# Tuning a minibinder against a Myxococcia dehydrogenase-domain protein

The target is a Myxococcia protein containing a glutamate/phenylalanine/leucine/valine/L-tryptophan dehydrogenase dimerisation domain, and the sequence here may be just one domain of it. The site spans a helix and the neighbouring strand and loop residues.

Target sequence: MFERMREHRVERAVLWRDQASGLEAILVIDDVTLGPAAGGVRTRAYPSVDAALADAARLAQAMTIKCALGGVDAGGGKCVVIDRPGLDRARAFAVLGERIAELGGLFRTAGDLGTTAADLAAMASRCRWVHAR

Starting minibinder, 68 residues: MTASEQLVRMLRERPGTWEAFADIALHVLEYARQLTPGDRQESLDALAERYPPRAVAVVRRSFDRAAA

In silico complex, binder last:
Amino acid sequence: MFERMREHRVERAVLWRDQASGLEAILVIDDVTLGPAAGGVRTRAYPSVDAALADAARLAQAMTIKCALGGVDAGGGKCVVIDRPGLDRARAFAVLGERIAELGGLFRTAGDLGTTAADLAAMASRCRWVHAR
Amino acid sequence: MTASEQLVRMLRERPGTWEAFADIALHVLEYARQLTPGDRQESLDALAERYPPRAVAVVRRSFDRAAA
């Protein structure tokens, strides 16, 4: 794990697994200098966990730069959900909302990158830092 | 075109998708790794002409991590 984090320049990651829903997710927090991390939740089939980590890392880093140069008081973050057989999306995204809420506002999502309106609604039902609208 | 000028140009592009923006940001980080410390500072000085100090500080930190 730590060699992979070094390779992708990741200093902070949160891994979530939920047996009942099949949720497997990686959140990368790239930078919080300007404020809490902001970014989307992407849902994809990844060929490996390293590919999922790499995708989350590059997108979180891009969000850091975009917010800084766009005058937004937010840092960069990104969550990826690994789309796999047995994933119960309605249940998984409700659980993910609860896990993001437990971070106490460290990560905020406006939820348009790879996440459906139904997924966003499920997360927003459990977390006030998920902006479905 | 100097490496500093290329980096500033790449940072000013406003592509229509997150994937395109992420690719530009990764290319910027790749170029920053290949620059001398002096050229990186010149690029940050150019950014400081248009962006507030706190934004430039965030970009500097991203460059430093890429060069490590």

All structures and outcomes here are computed, not measured, with each effect drawn from a comparison of predicted interfaces. Every variant makes its substitutions in the best binder so far, the incumbent, and is judged against it.

## Variant 1

Q: Is it true that changing phenylalanine 21 to aspartate would leave binding unaffected?

A: Yes, predicted binding is essentially unaffected, and the starting design remains the incumbent. Phe21, in the binder's second helix, rests against target Lys66, while Asp21 only grazes it. That packing seems dispensable in this pose, and the opposite charges form no salt bridge.

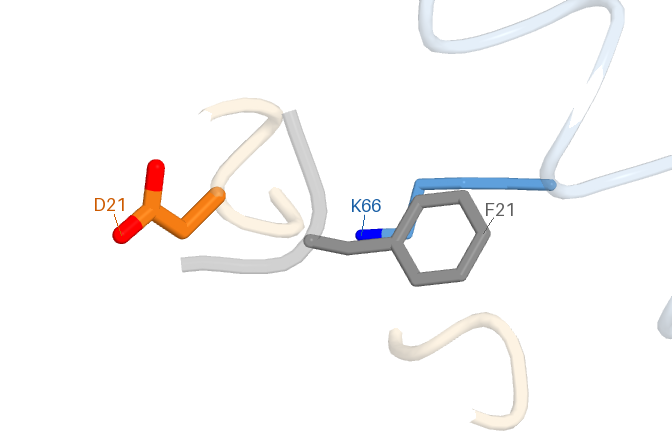
Phenylalanine 21 (gray) to aspartate (orange) beside target Lys66 (blue), with the old binder laid onto the new pose. Here and below, any dashes link polar atoms that lie close in one sampled model; the text goes by what most predictions agree on, which may be fewer bonds.

## Variant 2

Q: What do arginine 54 to histidine and arginine 65 to tyrosine together do to the interaction?

A: They are predicted to loosen it, and neither is kept. In the binder's fourth helix, Arg54 lies against target Leu34 and forms a salt bridge with target Asp73. Binder Arg65 pairs with target Glu11 and Asp30 and hydrogen-bonds to the target backbone at Arg9 and Asp30. The variant cannot be placed reliably. Lost charge pairing is a plausible cause, though neither substitution is isolated.

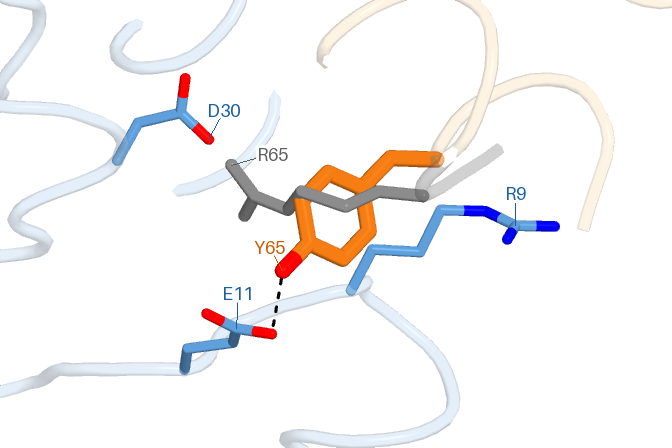
Arginine 65 to tyrosine, with target Arg9, Glu11 and Asp30.

## Variant 3

Q: Does the valine 8 to arginine variant bind more tightly or more loosely than the incumbent?

A: More tightly, by prediction, and it becomes the incumbent. Neither side chain at this first-helix position keeps contact with the target, so the benefit appears indirect. The pose shifts: binder Phe21 meets target Leu69 and Gly70, and binder Val28 meets target Ile65. Binder Leu11, Leu26 and Val58 leave target Leu69, Arg58 and Thr33, respectively.

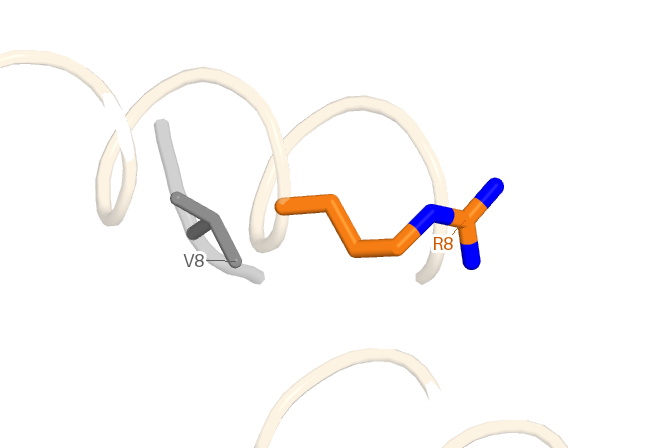
Valine 8 to arginine, with no target residue near enough to draw.

## Variant 4

Q: Is alanine 55 to valine expected to increase affinity?

A: No; a decrease is expected, so Ala55 stays. Either residue sits in the fourth helix against target Ala68. With valine, binder Val28, Leu29 and Val58 lose their packing on target Ile65, Ala62 and Thr64, although contacts appear at target Thr33 and Glu11. The branched side chain may nudge the binder off the target helix.

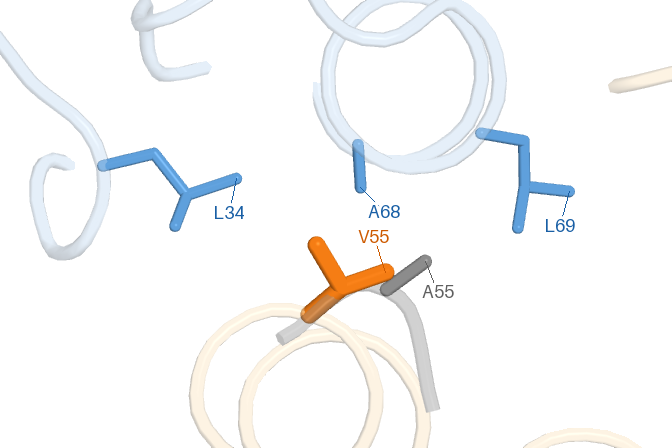
Alanine 55 to valine, with target Leu34, Ala68 and Leu69.

## Variant 5

Q: Can arginine 65 to glutamate be regarded as beneficial for engaging the target?

A: No, it is modelled as detrimental and is dropped. Binder Arg65 holds target Asp30 through a salt bridge and a hydrogen bond to its backbone, whereas the variant has no dependable placement. Glutamate probably both forfeits those bonds and repels this acidic patch.

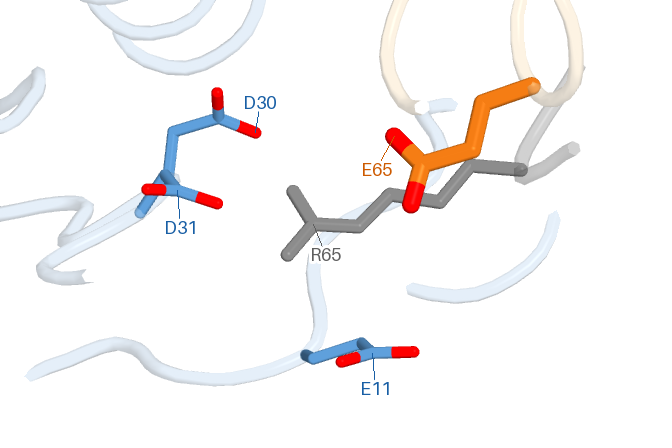
Arginine 65 to glutamate, with target Glu11, Asp30 and Asp31.

## Variant 6

Q: Is it true that arginine 54 to lysine plus arginine 61 to alanine would leave binding unaffected?

A: No, predicted binding drops, and the incumbent stands. Binder Lys54 still touches target Leu34 but loses the salt bridge to target Asp73. Further along the fourth helix, alanine gives up Arg61's bridge to target Asp31, and the binder repositions. Either loss could account for the decline.

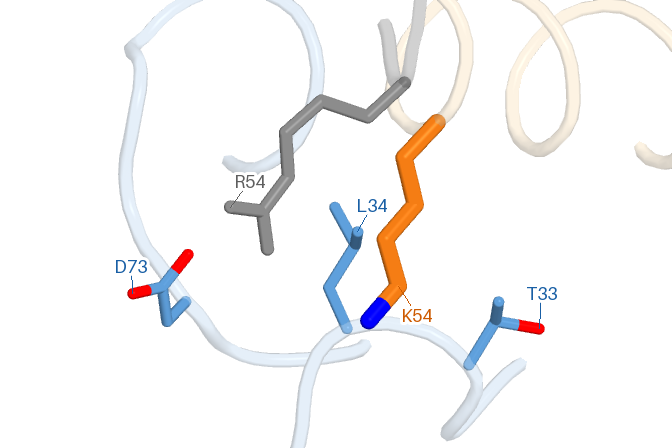
Arginine 54 to lysine, with target Thr33, Leu34 and Asp73.

## Variant 7

Q: What do alanine 25 to glutamate and leucine 26 to glutamine do to the interaction?

A: They loosen it greatly in the prediction and are discarded. In the binder's second helix, Ala25 nestles among target Ala62, Ile65 and Lys66, and its neighbour Leu26 also touches target Ala62. No trustworthy pose emerges for the variant, suggesting that this close, largely nonpolar contact tolerates the polar pair poorly.

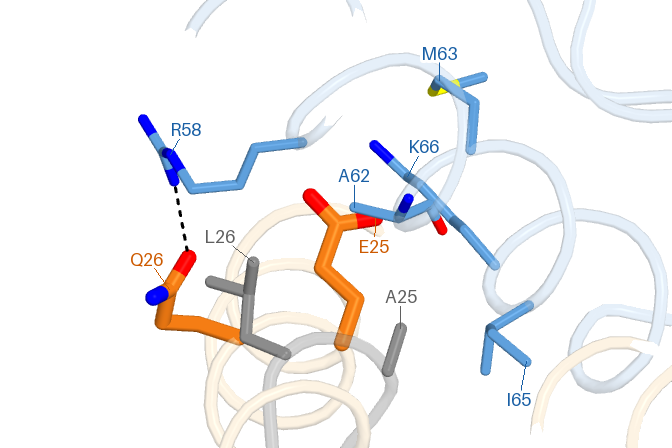
Alanine 25 to glutamate and leucine 26 to glutamine, with target Arg58, Ala62, Met63, Ile65 and Lys66.

## Variant 8

Q: With alanine 25 to glutamate and leucine 26 to asparagine, does the binder hold more tightly or more loosely?

A: Far more loosely, as computed, so the incumbent stays. The snug fit around target Ala62 again gives way to an uncertain placement. Crowding or burial of binder Glu25 could explain both results, but each variant also removes Leu26, so the cause remains open.

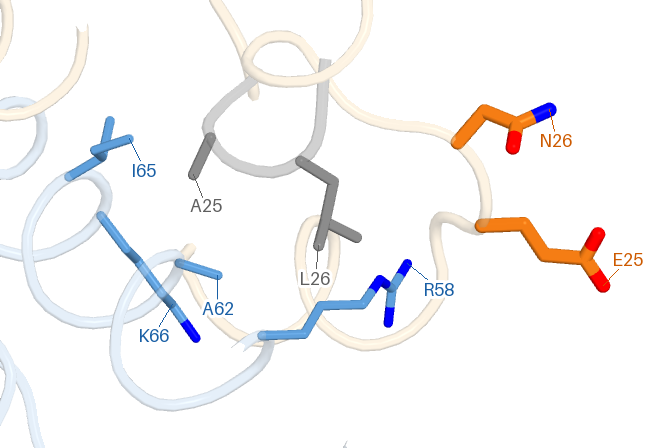
Alanine 25 to glutamate and leucine 26 to asparagine, laid onto the earlier design's pose, with target Arg58, Ala62, Ile65 and Lys66.

## Variant 9

Q: Is alanine 68 to serine expected to increase affinity?

A: No; little change is expected, and it is not adopted. The binder's last residue goes from having no lasting contact to brushing target Arg9, while binder Ala66 gains a backbone hydrogen bond with that arginine. These additions at the chain's end apparently count for little.

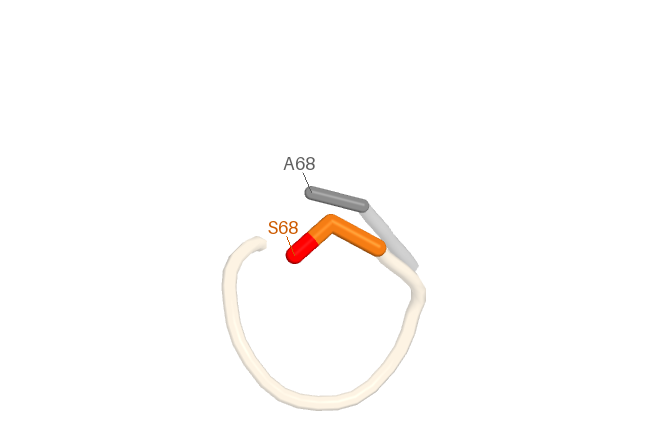
Alanine 68 to serine, with no target residue near enough to draw.

## Variant 10

Q: Can tryptophan 18 to glutamate be regarded as beneficial?

A: No, it is predicted to be detrimental, and Trp18 stays. Its ring, on the second helix, lies against target Lys66 and Val72. In a shifted pose, binder Glu18 pairs with target Lys78 but also approaches the like-charged target Asp112. The new salt bridge seems a poor exchange for broad nonpolar packing.

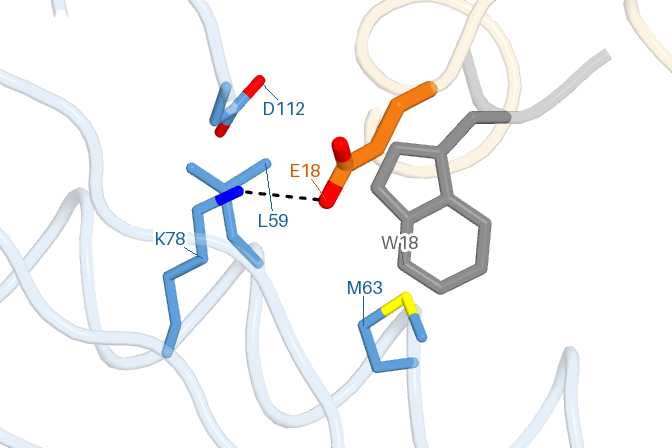
Tryptophan 18 to glutamate, with the old binder laid onto the new pose beside target Leu59, Met63, Lys78 and Asp112.

## Variant 11

Q: Is it true that arginine 33 to isoleucine would leave binding unaffected?

A: No, computed binding drops, and the substitution is set aside. Binder Arg33, in the second helix, sits near the similarly positive target Arg9. Isoleucine removes that charge, yet the variant cannot be positioned with confidence. The contacts do not explain this result.

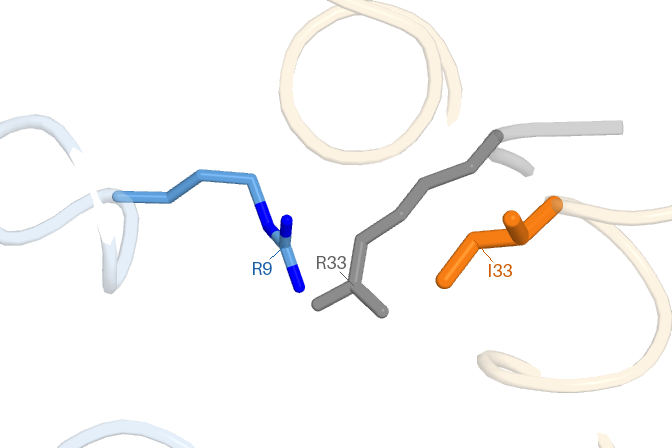
Arginine 33 to isoleucine, with target Arg9.

## Variant 12

Q: What does alanine 66 to aspartate do to the interaction?

A: It loosens the modelled interaction and is not kept. Binder Ala66, late in the fourth helix, only skims target Arg9, whereas aspartate forms a salt bridge with it. That contact leaves the decline unexplained, though exposed salt bridges often gain little over contact with water.

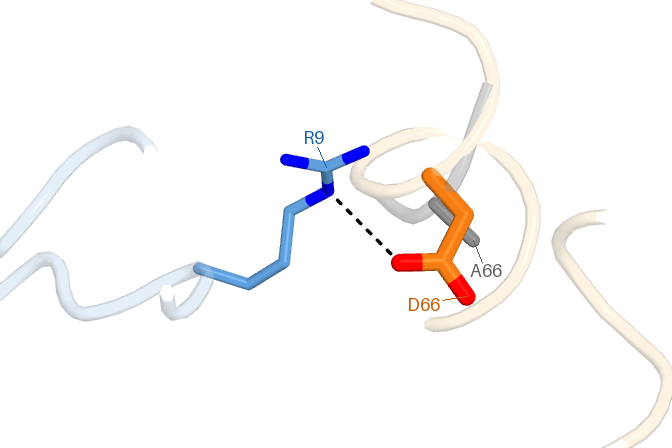
Alanine 66 to aspartate, with target Arg9.

## Variant 13

Q: Do isoleucine 24 to histidine and valine 28 to leucine make binding tighter or looser?

A: Neither; predicted binding is about the same, and the incumbent remains. These second-helix positions lose their respective contacts with target Leu69 and Ile65. Among other gains and losses, binder Arg14 and Arg54 form hydrogen bonds to the target backbone at Leu69 and Thr33, which may compensate.

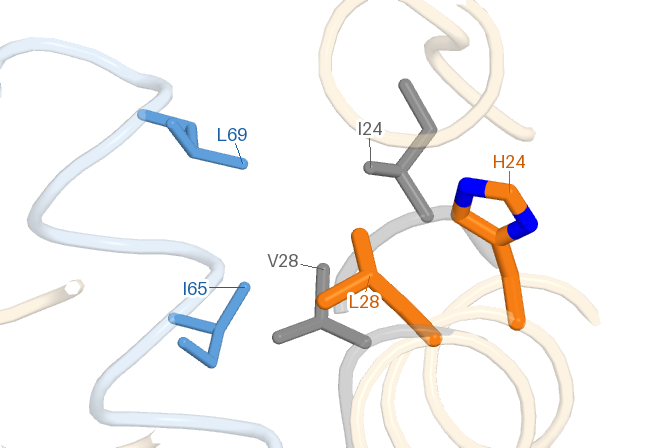
Isoleucine 24 to histidine and valine 28 to leucine, with target Ile65 and Leu69.

## Variant 14

Q: Are arginine 54 to tyrosine and arginine 61 to serine expected to increase affinity?

A: No; a large decrease is expected, and both are rejected. The arginines pair with target Asp73 and Asp31, and with neutral replacements no reliable pose is found. Together with variant 6, this suggests that long, positive side chains matter here, without showing which position matters more.

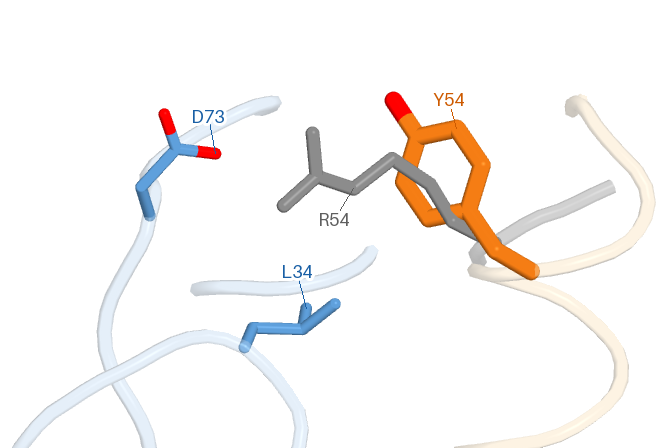
Arginine 54 to tyrosine, with target Leu34 and Asp73.

## Variant 15

Q: Can tryptophan 18 to glutamate with arginine 33 to tyrosine be regarded as beneficial?

A: No, the pair is computed to be detrimental and is dropped. Binder Glu18 keeps tryptophan's contact with target Lys66 and adds a salt bridge to it, but loses target Val72. Binder Tyr33 leans on target Arg9, replacing the like-charge encounter. Because Glu18 alone also fares worse, losing tryptophan probably contributes.

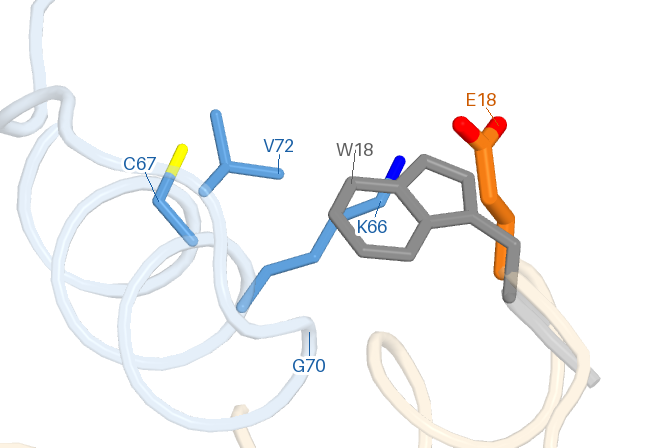
Tryptophan 18 to glutamate, with target Lys66, Cys67, Gly70 and Val72.

## Variant 16

Q: Is it true that arginine 14 to serine and alanine 46 to phenylalanine would leave binding unaffected?

A: No, predicted binding rises, and this variant becomes the incumbent. Neither position 14, in a loop, nor position 46, in the third helix, steadily touches the target before or after. Elsewhere, binder Val58 trades target Thr64 for Thr33, binder Ser62 meets target Ile65, and binder Ala66 gains a backbone hydrogen bond with target Arg9. The effect seems indirect, and neither substitution can take sole credit.

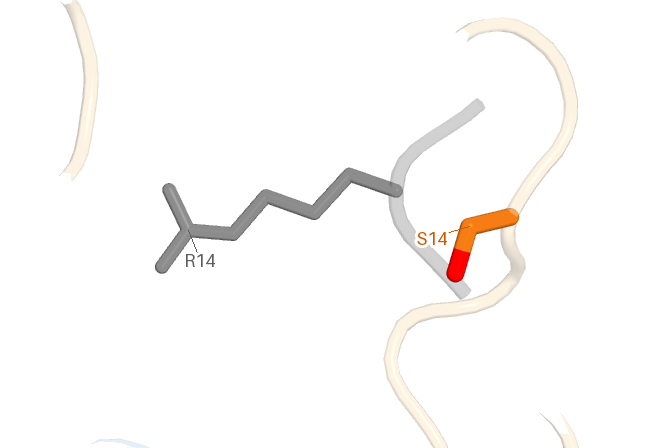
Arginine 14 to serine, with no target residue near enough to draw.

## Variant 17

Q: What does arginine 33 to aspartate do to the interaction?

A: It is predicted to tighten it greatly, and it is carried forward. Binder Asp33 makes no persistent contact, but the like-charge encounter with target Arg9 is gone. Binder Trp18 leaves target Cys67 and takes over target Leu69 and Gly70 from binder Phe21. Isoleucine also removes the positive charge yet fares worse on an earlier incumbent, so aspartate's polarity or negative charge may be what helps.

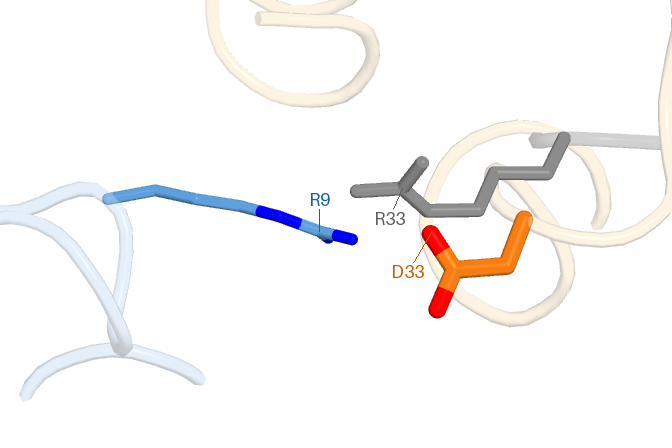
Arginine 33 to aspartate, with target Arg9.

## What this target wants from a binder

Variant 17 is the best design overall, with a confidently modelled interface and far better predicted binding than the start. It carries valine 8 to arginine, arginine 14 to serine, arginine 33 to aspartate and alanine 46 to phenylalanine.

Final sequence: MTASEQLRRMLRESPGTWEAFADIALHVLEYADQLTPGDRQESLDFLAERYPPRAVAVVRRSFDRAAA

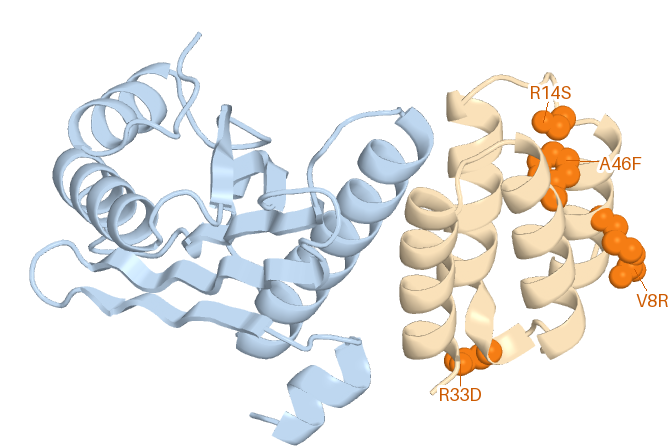
The final complex, with the target pale blue, the binder pale orange and side chains that differ from the start as orange spheres.

The predictions favor a nonpolar face against the target helix. Binder Trp18 covers target Lys66, Leu69 and Gly70, while binder Ala25, Leu26, Leu29 and Val59 gather around target Ile65. Binder Leu47 and Tyr51 also meet target Leu69, and binder Val58 touches target Thr33, Leu34 and Ala68. A large aromatic appears to suit binder position 18, and a small side chain position 55.

Beside that face, they favor arginines on the fourth helix: binder Arg61 pairs with target Asp31, binder Arg65 pairs with target Glu11 and Asp30, and binder Arg54 lies along target Leu34. At binder position 33, aspartate is preferred. Positions outside the contact surface deserve attention, since none of the retained substitutions touches the target steadily.

The predictions disfavor acidic residues at binder positions 18, 65 and 66, polar pairs at 25 and 26, valine at 55, isoleucine at 33, and replacing the fourth-helix arginines. A new salt bridge alone is no assurance of better predicted binding.